# Point mutations in a minibinder against a Bacteroidales phosphohydrolase

The target was a phosphohydrolase from Bacteroidales.

Target sequence: MNAGQTLEEKIVGVLHDVLEDTKLTVADLFFEGFSEVIVDAVHSLTKIENEDYNHYLNRVMQNDLATRVKLNDLTDNMDLRRLEVLSDDDVERMQKYLDAYNKLTDK

Starting binder sequence: SPPLSLEEEGRQLSEAYRLKIRAIKERFAELGKSKEEAYREIMKSGKEFFESMEGDLKEAYYKRIKEEIRKSKGEDALEIFEEYAKAERRRRQ

A model of the two together, with the target as the first chain:
Amino acid sequence: MNAGQTLEEKIVGVLHDVLEDTKLTVADLFFEGFSEVIVDAVHSLTKIENEDYNHYLNRVMQNDLATRVKLNDLTDNMDLRRLEVLSDDDVERMQKYLDAYNKLTDK
Amino acid sequence: SPPLSLEEEGRQLSEAYRLKIRAIKERFAELGKSKEEAYREIMKSGKEFFESMEGDLKEAYYKRIKEEIRKSKGEDALEIFEEYAKAERRRRQ
């Protein structure tokens, strides 16, 4: 049940997903009136080109809202029930998600 | 040639602003400044840019953003985006 997600968490999740699949930028979000709190979290969740994955996770961890959103994404991505078959590539991807989840929760 | 529609003007402004963002990123990299410093300048520049824009032109720009979301993520995503954008603007007032 998703009753515990705040409006800010829902907004950040949707915006991050939108930015990944469009040509929009975080600057475009100011034009729609989104607050700096929202925009900073979306920025923290956005990987920098050629960025080391652990460095990326450390940036996410410095933003509480981004951390909560990332944990929700990792939980959803690790839902194996959506897969018909677990390939070798799937196993590698699941291990990466689990490692990230443990890092963000263990600090 | 005929005058540009508001939608066409919005598209041209979006491209001009993206060029400005690229210039900020390149200049900050040349000066040895961090990507976070460039991000902050981009946010400030974007805020100033759109606060100075006329209402009709702002609306044309918003329509372009909505069309990009609809094309890439579909109608359901656009509805969620619009709902949240309205909620944020009301909260900021």
């Amino acid at each position: 049940m998703n009753a515990g997600q705040t409006l800010e968490e829902k907004i950040v999740g949707v915006l991050h997903d939108v930015l990944e699949d469009t040509k929009l930028t975080v600057a475009d979000l100011f034009f729609e009136g989104f607050s700096e709190v929202i925009v900073d979290a979306v920025h923290s969740l956005t990987k920098i080109e050629n960025e080391d994955y652990n460095h990326y996770l450390n940036r996410v961890m410095q933003n509480d809202l981004a951390t909560r959103v990332k944990l929700n994404d990792l939980t959803d991505n690790m839902d194996l029930r959506r897969l018909e078959v677990l390939s070798d590539d799937d196993v590698e991807r699941m291990q990466k998600y689990l490692d990230a989840y443990n890092k963000l929760t263990d600090k | 040639s005929p005058p540009l529609s508001l939608e066409e003007e919005g598209r041209q402004l979006s491209e001009a602003y993206r060029l400005k963002i690229r210039a900020i990123k390149e200049r900050f990299a040349e000066l040895g400044k961090s990507k976070e410093e460039a991000y902050r300048e981009i946010m400030k520049s974007g805020k100033e840019f759109f606060e100075s824009m006329e209402g009709d032109l702002k609306e044309a720009y918003y329509k372009r953003i909505k069309e990009e979301i609809r094309k890439s993520k579909g109608e359901d995503a656009l509805e969620i985006f619009e709902e949240y954008a309205k909620a944020e603007r009301r909260r900021r007032q």

All structures and binding outcomes below were computed, and none was measured.

## 1. F50M

Mutant F50M showed essentially unchanged predicted affinity, and the starting design remained the template. In binder helix 2, methionine lay against target Phe31 as phenylalanine had, suggesting that this hydrophobic contact did not require a ring.

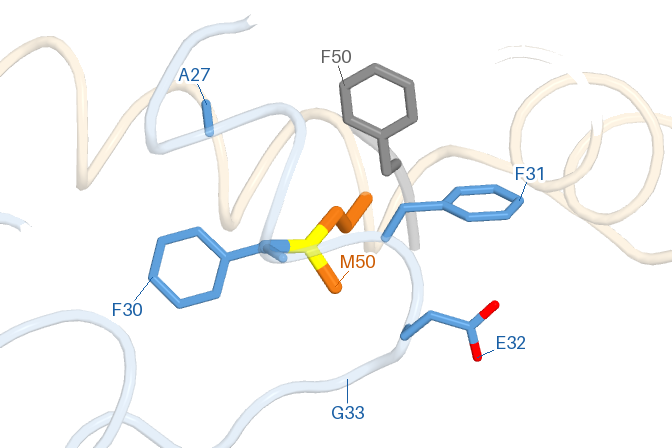
F50M near target Phe31, with the old side chain gray, the new one orange and target residues blue. Throughout, dashed lines are the polar contacts of just the one model drawn; the text goes by what most predictions agree on, which may be fewer bonds.

## 2. K73F

Given K73F, the binder was expected to bind worse. Lys73, in helix 3, had touched target Asp17 and Val18 and formed a salt bridge with Asp21. The mutant could not be placed reliably, perhaps because an uncharged ring suited this acidic patch poorly.

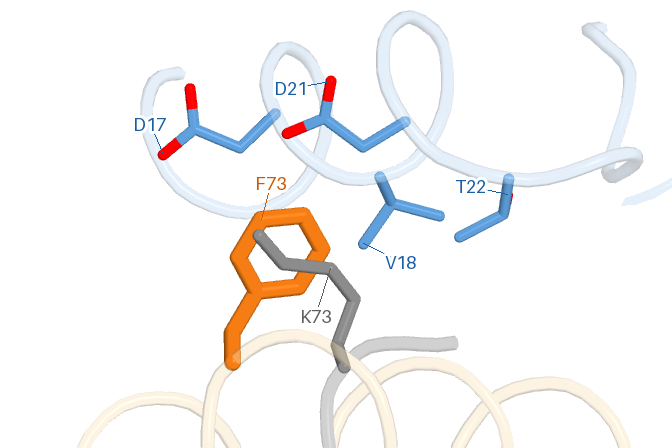
K73F with target Asp17, Val18, Asp21 and Thr22.

## 3. K35D

By the model's reckoning, K35D bound more strongly and became the template. Both side chains at this helix 2 position touched target Ile48, while binder Lys47 gained contact with target Phe30. The charge reversal may have helped, but the local contacts did not show how.

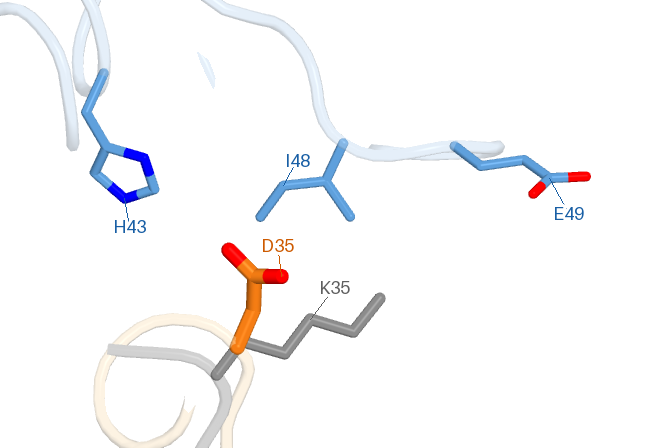
K35D with target His43, Ile48 and Glu49.

## 4. Y39I

Predicted affinity fell sharply for Y39I. Tyr39, in helix 2, had rested against target Val26, Asp40 and His43 and hydrogen-bonded to Asp40. The mutant's placement was uncertain, plausibly because isoleucine lacked both the ring's reach and its hydroxyl.

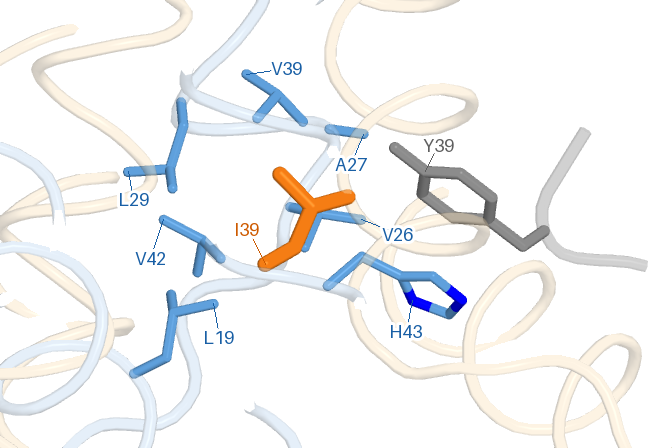
Y39I laid onto the earlier design's pose, with target residues including Val26, Val39 and His43.

## 5. I80F

With I80F, the binder was predicted to bind less well. The helix 4 side chain kept its contact with target Val14 and reached Met1, but binder Arg18 lost its salt bridge to target Asp28. The bulkier ring may have shifted the fit.

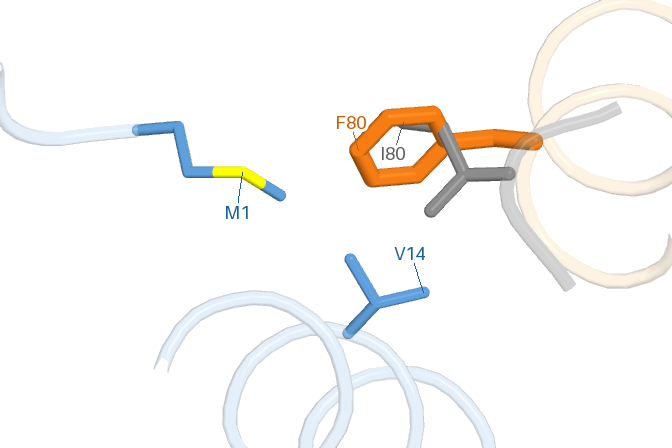
I80F with target Met1 and Val14.

## 6. R89K

The model rated R89K about level with the template, and it was not retained. Arg89, in helix 4, had only grazed target Glu32, and lysine made no persistent contact, so little was apparently at stake.

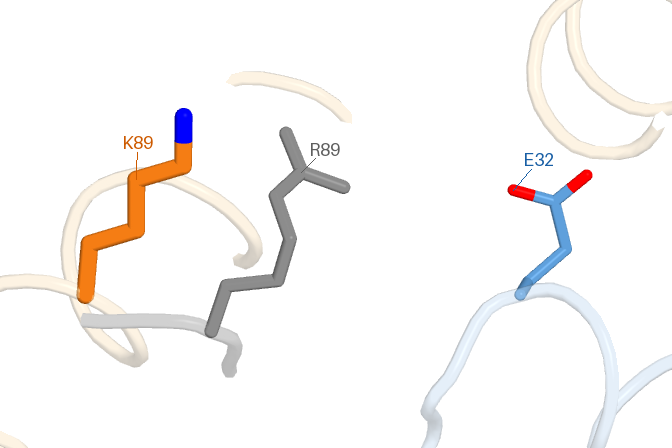
R89K with target Glu32.

## 7. R40S

Computed affinity went down for R40S. Arg40, in helix 2, had formed a salt bridge with target Asp40, which short, neutral serine could not reproduce. That loss probably explained why no dependable binding arrangement emerged.

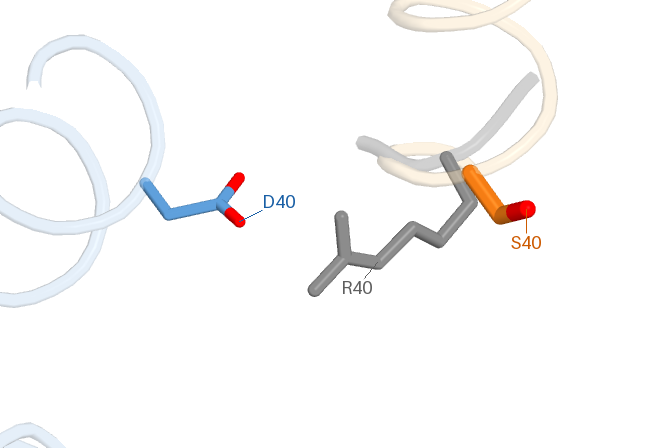
R40S with target Asp40.

## 8. Y61W

A binder carrying Y61W was expected to bind much as before, so the template stood. Tyr61, in helix 3, had hydrogen-bonded to target Asp28 and touched Phe31. Tryptophan lost the bond but lay against both residues, its broader ring possibly compensating.

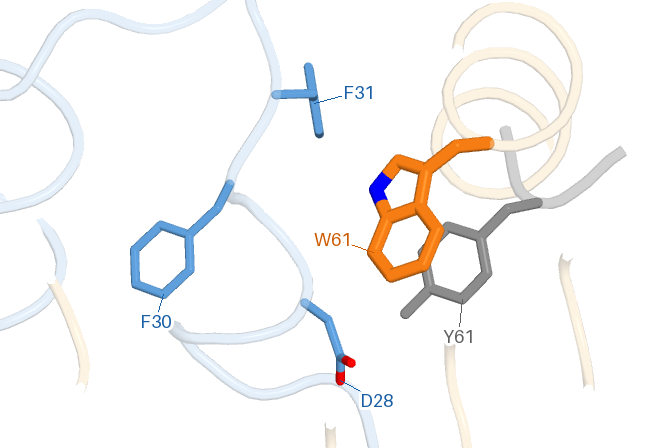
Y61W with target Asp28, Phe30 and Phe31.

## 9. E68A

In the model, E68A bound about as well as the template and was not adopted. Glu68, in helix 3, had leaned on target loop residues Thr22 and Leu24, whereas alanine merely brushed Val18 and Leu24. A new hydrogen bond from binder Ser72 to target Asp21 may have helped offset this.

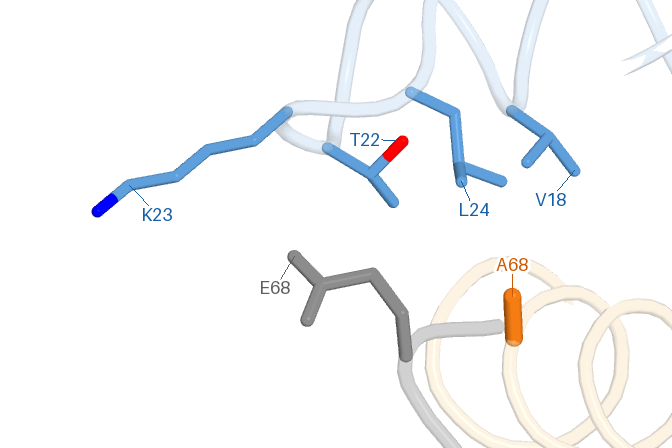
E68A with target Val18, Thr22, Lys23 and Leu24.

## 10. I69V

Predicted affinity rose for I69V, which joined K35D in the template. Valine in helix 3 made only slight contact with target Val18 and Leu24, where isoleucine had sat firmly. However, binder Arg18 gained contact with target Lys23, and binder Met43 with target Val26 and Ala27. The smaller side chain may have let neighbouring surfaces settle together.

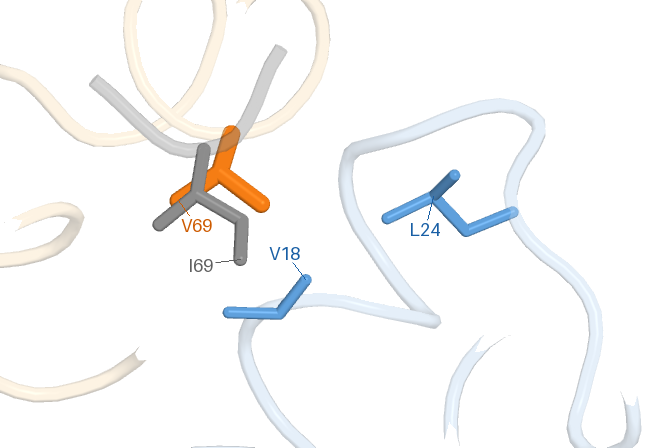
I69V with target Val18 and Leu24.

## 11. E68A

Given E68A on the updated template, the binder was expected to bind worse. Alanine touched target Leu24 as glutamate had, but binder Arg18 lost contact with target Lys23. The contrast with mutant 9 suggested that trimming position 68 became costly once its neighbour had also been shortened.

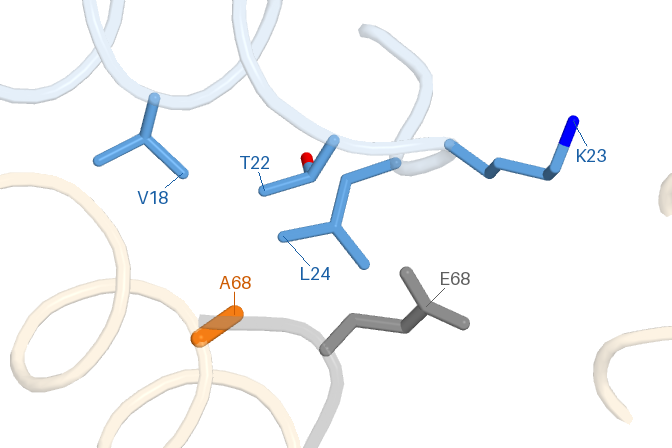
E68A with target residues Val18 and Thr22 to Leu24.

## 12. K47R

The model judged K47R a weaker binder than the template. Lys47, in helix 2, had skimmed target Phe31, while arginine settled against Phe30. Binder Ile21 and Met43 lost contact with target Thr25 and Val26, respectively, although gains elsewhere left the cause unclear.

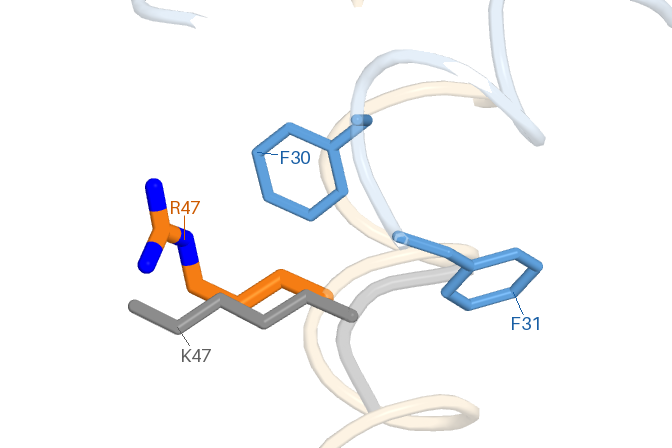
K47R with target Phe30 and Phe31.

## 13. Y84P

Computed affinity dropped for Y84P. Tyr84, in helix 4, had spanned target Leu7, Lys10, Ile11, Val14 and Phe34, of which proline reached only Leu7. It probably left this largely hydrophobic surface uncovered and, lacking a backbone amide hydrogen, may also have distorted the helix.

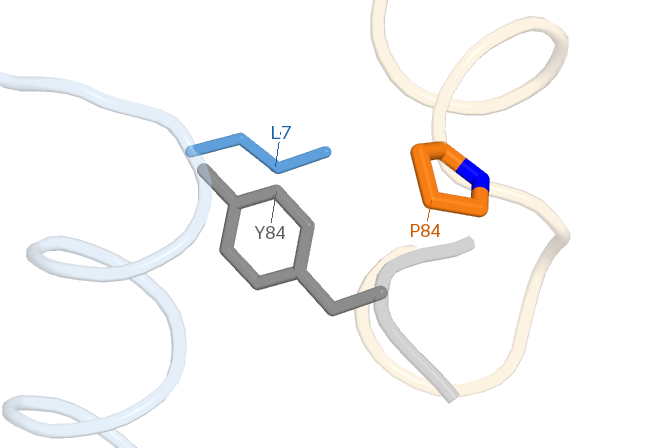
Y84P with target Leu7, the old binder laid onto the new pose.

## 14. F81Y

With F81Y, the binder was predicted to bind more weakly. Phe81, in helix 4, had nestled among target Leu15, Leu29, Glu32 and Phe34. Tyrosine hydrogen-bonded to Glu32 and exchanged Leu29 for Ile11. The new bond perhaps failed to repay the cost of fitting a hydroxyl into mostly nonpolar surroundings.

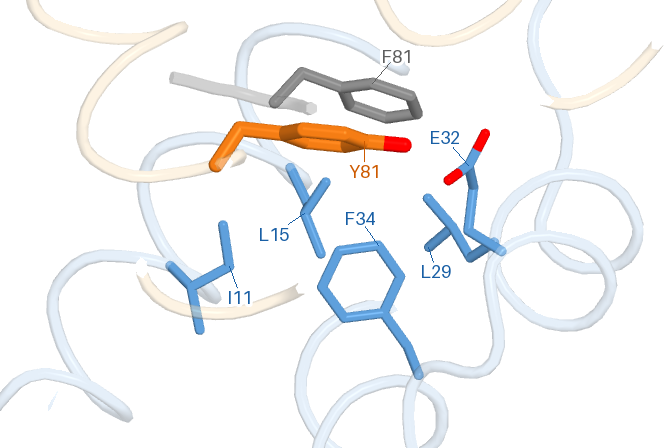
F81Y with target Ile11, Leu15, Leu29, Glu32 and Phe34.

## 15. Y62L

By the model's estimate, Y62L bound far more strongly and became the template. Tyr62, in helix 3, had touched target Phe31 and Glu32 and hydrogen-bonded to the Phe31 backbone. Leucine kept only the nonpolar contact with Phe31. Removing the ring may have opened access to target Glu32, which now touched binder Ile65 and formed a salt bridge with binder Lys66. Farther away, binder Asp35 paired with target Arg59.

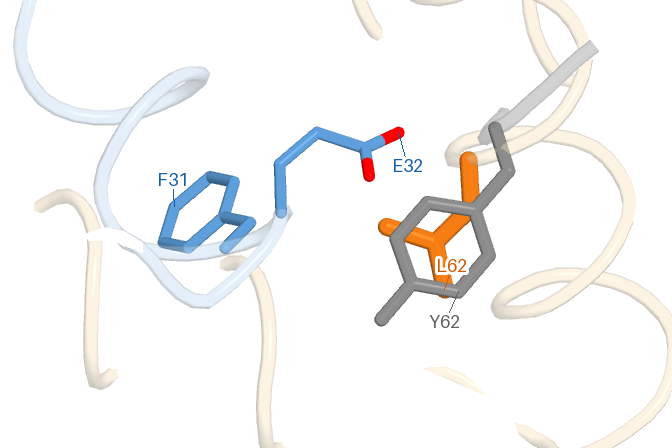
Y62L with target Phe31 and Glu32.

## 16. M43E

Predicted affinity declined steeply for M43E. Met43, in helix 2, had covered target Val26, Ala27, Phe30 and Val39, whereas glutamate retained only Phe30. The salt bridge from binder Asp35 to target Arg59 also disappeared. A carboxylate was probably too costly to bury in this hydrophobic patch.

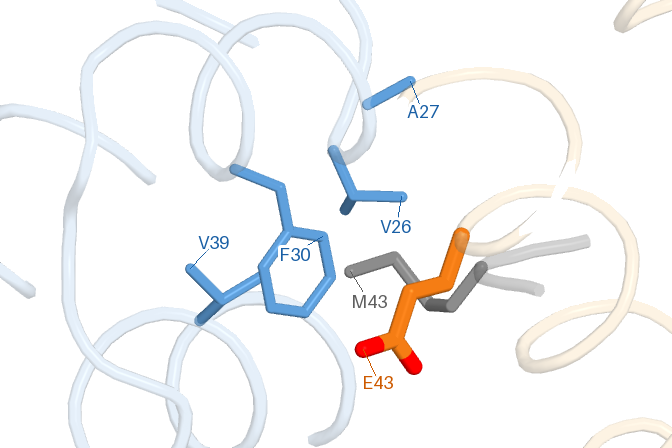
M43E with target Val26, Ala27, Phe30 and Val39.

## 17. Y39I

Given Y39I on the current template, the binder was expected to bind far worse. As in mutant 4, no reliable placement was found without the tyrosine that touched target Val26 and His43 and hydrogen-bonded to Asp40. The intervening gains evidently could not substitute for it.

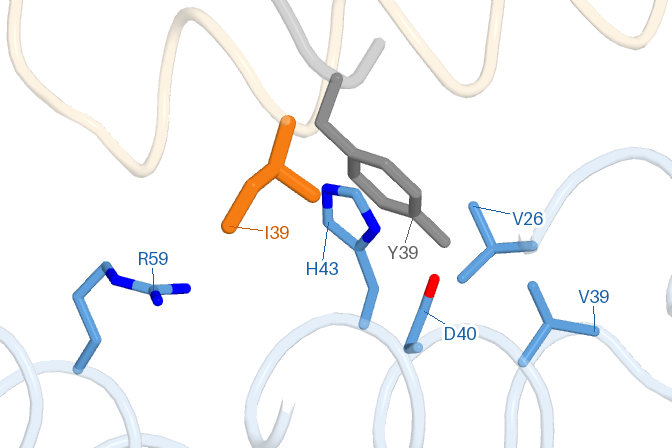
Y39I with target Val26, Val39, Asp40, His43 and Arg59.

## Final design and target preferences

The best design combined K35D, I69V and Y62L. It was predicted to bind far better than the starting design, and its interface was modelled with confidence.

Final binder sequence: SPPLSLEEEGRQLSEAYRLKIRAIKERFAELGKSDEEAYREIMKSGKEFFESMEGDLKEAYLKRIKEEVRKSKGEDALEIFEEYAKAERRRRQ

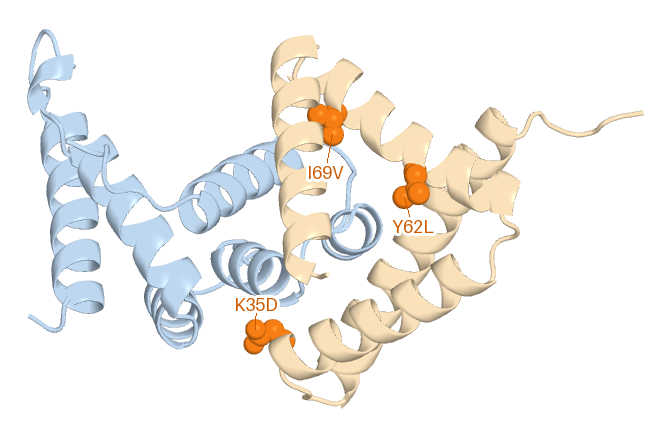
The final complex, with the target pale blue, the binder pale orange and side chains that differ from the start as orange spheres.

The predictions favored hydrophobic cover for the target's nonpolar patches: binder Met43 over target Val26, Ala27, Phe30 and Val39; binder Phe81 among target Leu15, Leu29 and Phe34; and binder Tyr84 across target Leu7, Ile11 and Val14. Around these patches, they favored complementary polar groups, with binder Tyr39 and Arg40 at target Asp40, binder Lys73 at target Asp21, and aspartate at binder position 35, which ultimately paired with target Arg59.

Smaller aliphatic side chains were preferred at binder positions 62 and 69, beside target Phe31 and Leu24, while positions 50, 61 and 89 tolerated the similar residues tried. The predictions disfavored isoleucine at binder position 39, a negative charge at 43, a hydroxyl at 81, proline at 84, extra bulk at 47 or 80, loss of the positive charge at 40 or 73, and alanine at 68 alongside Val69.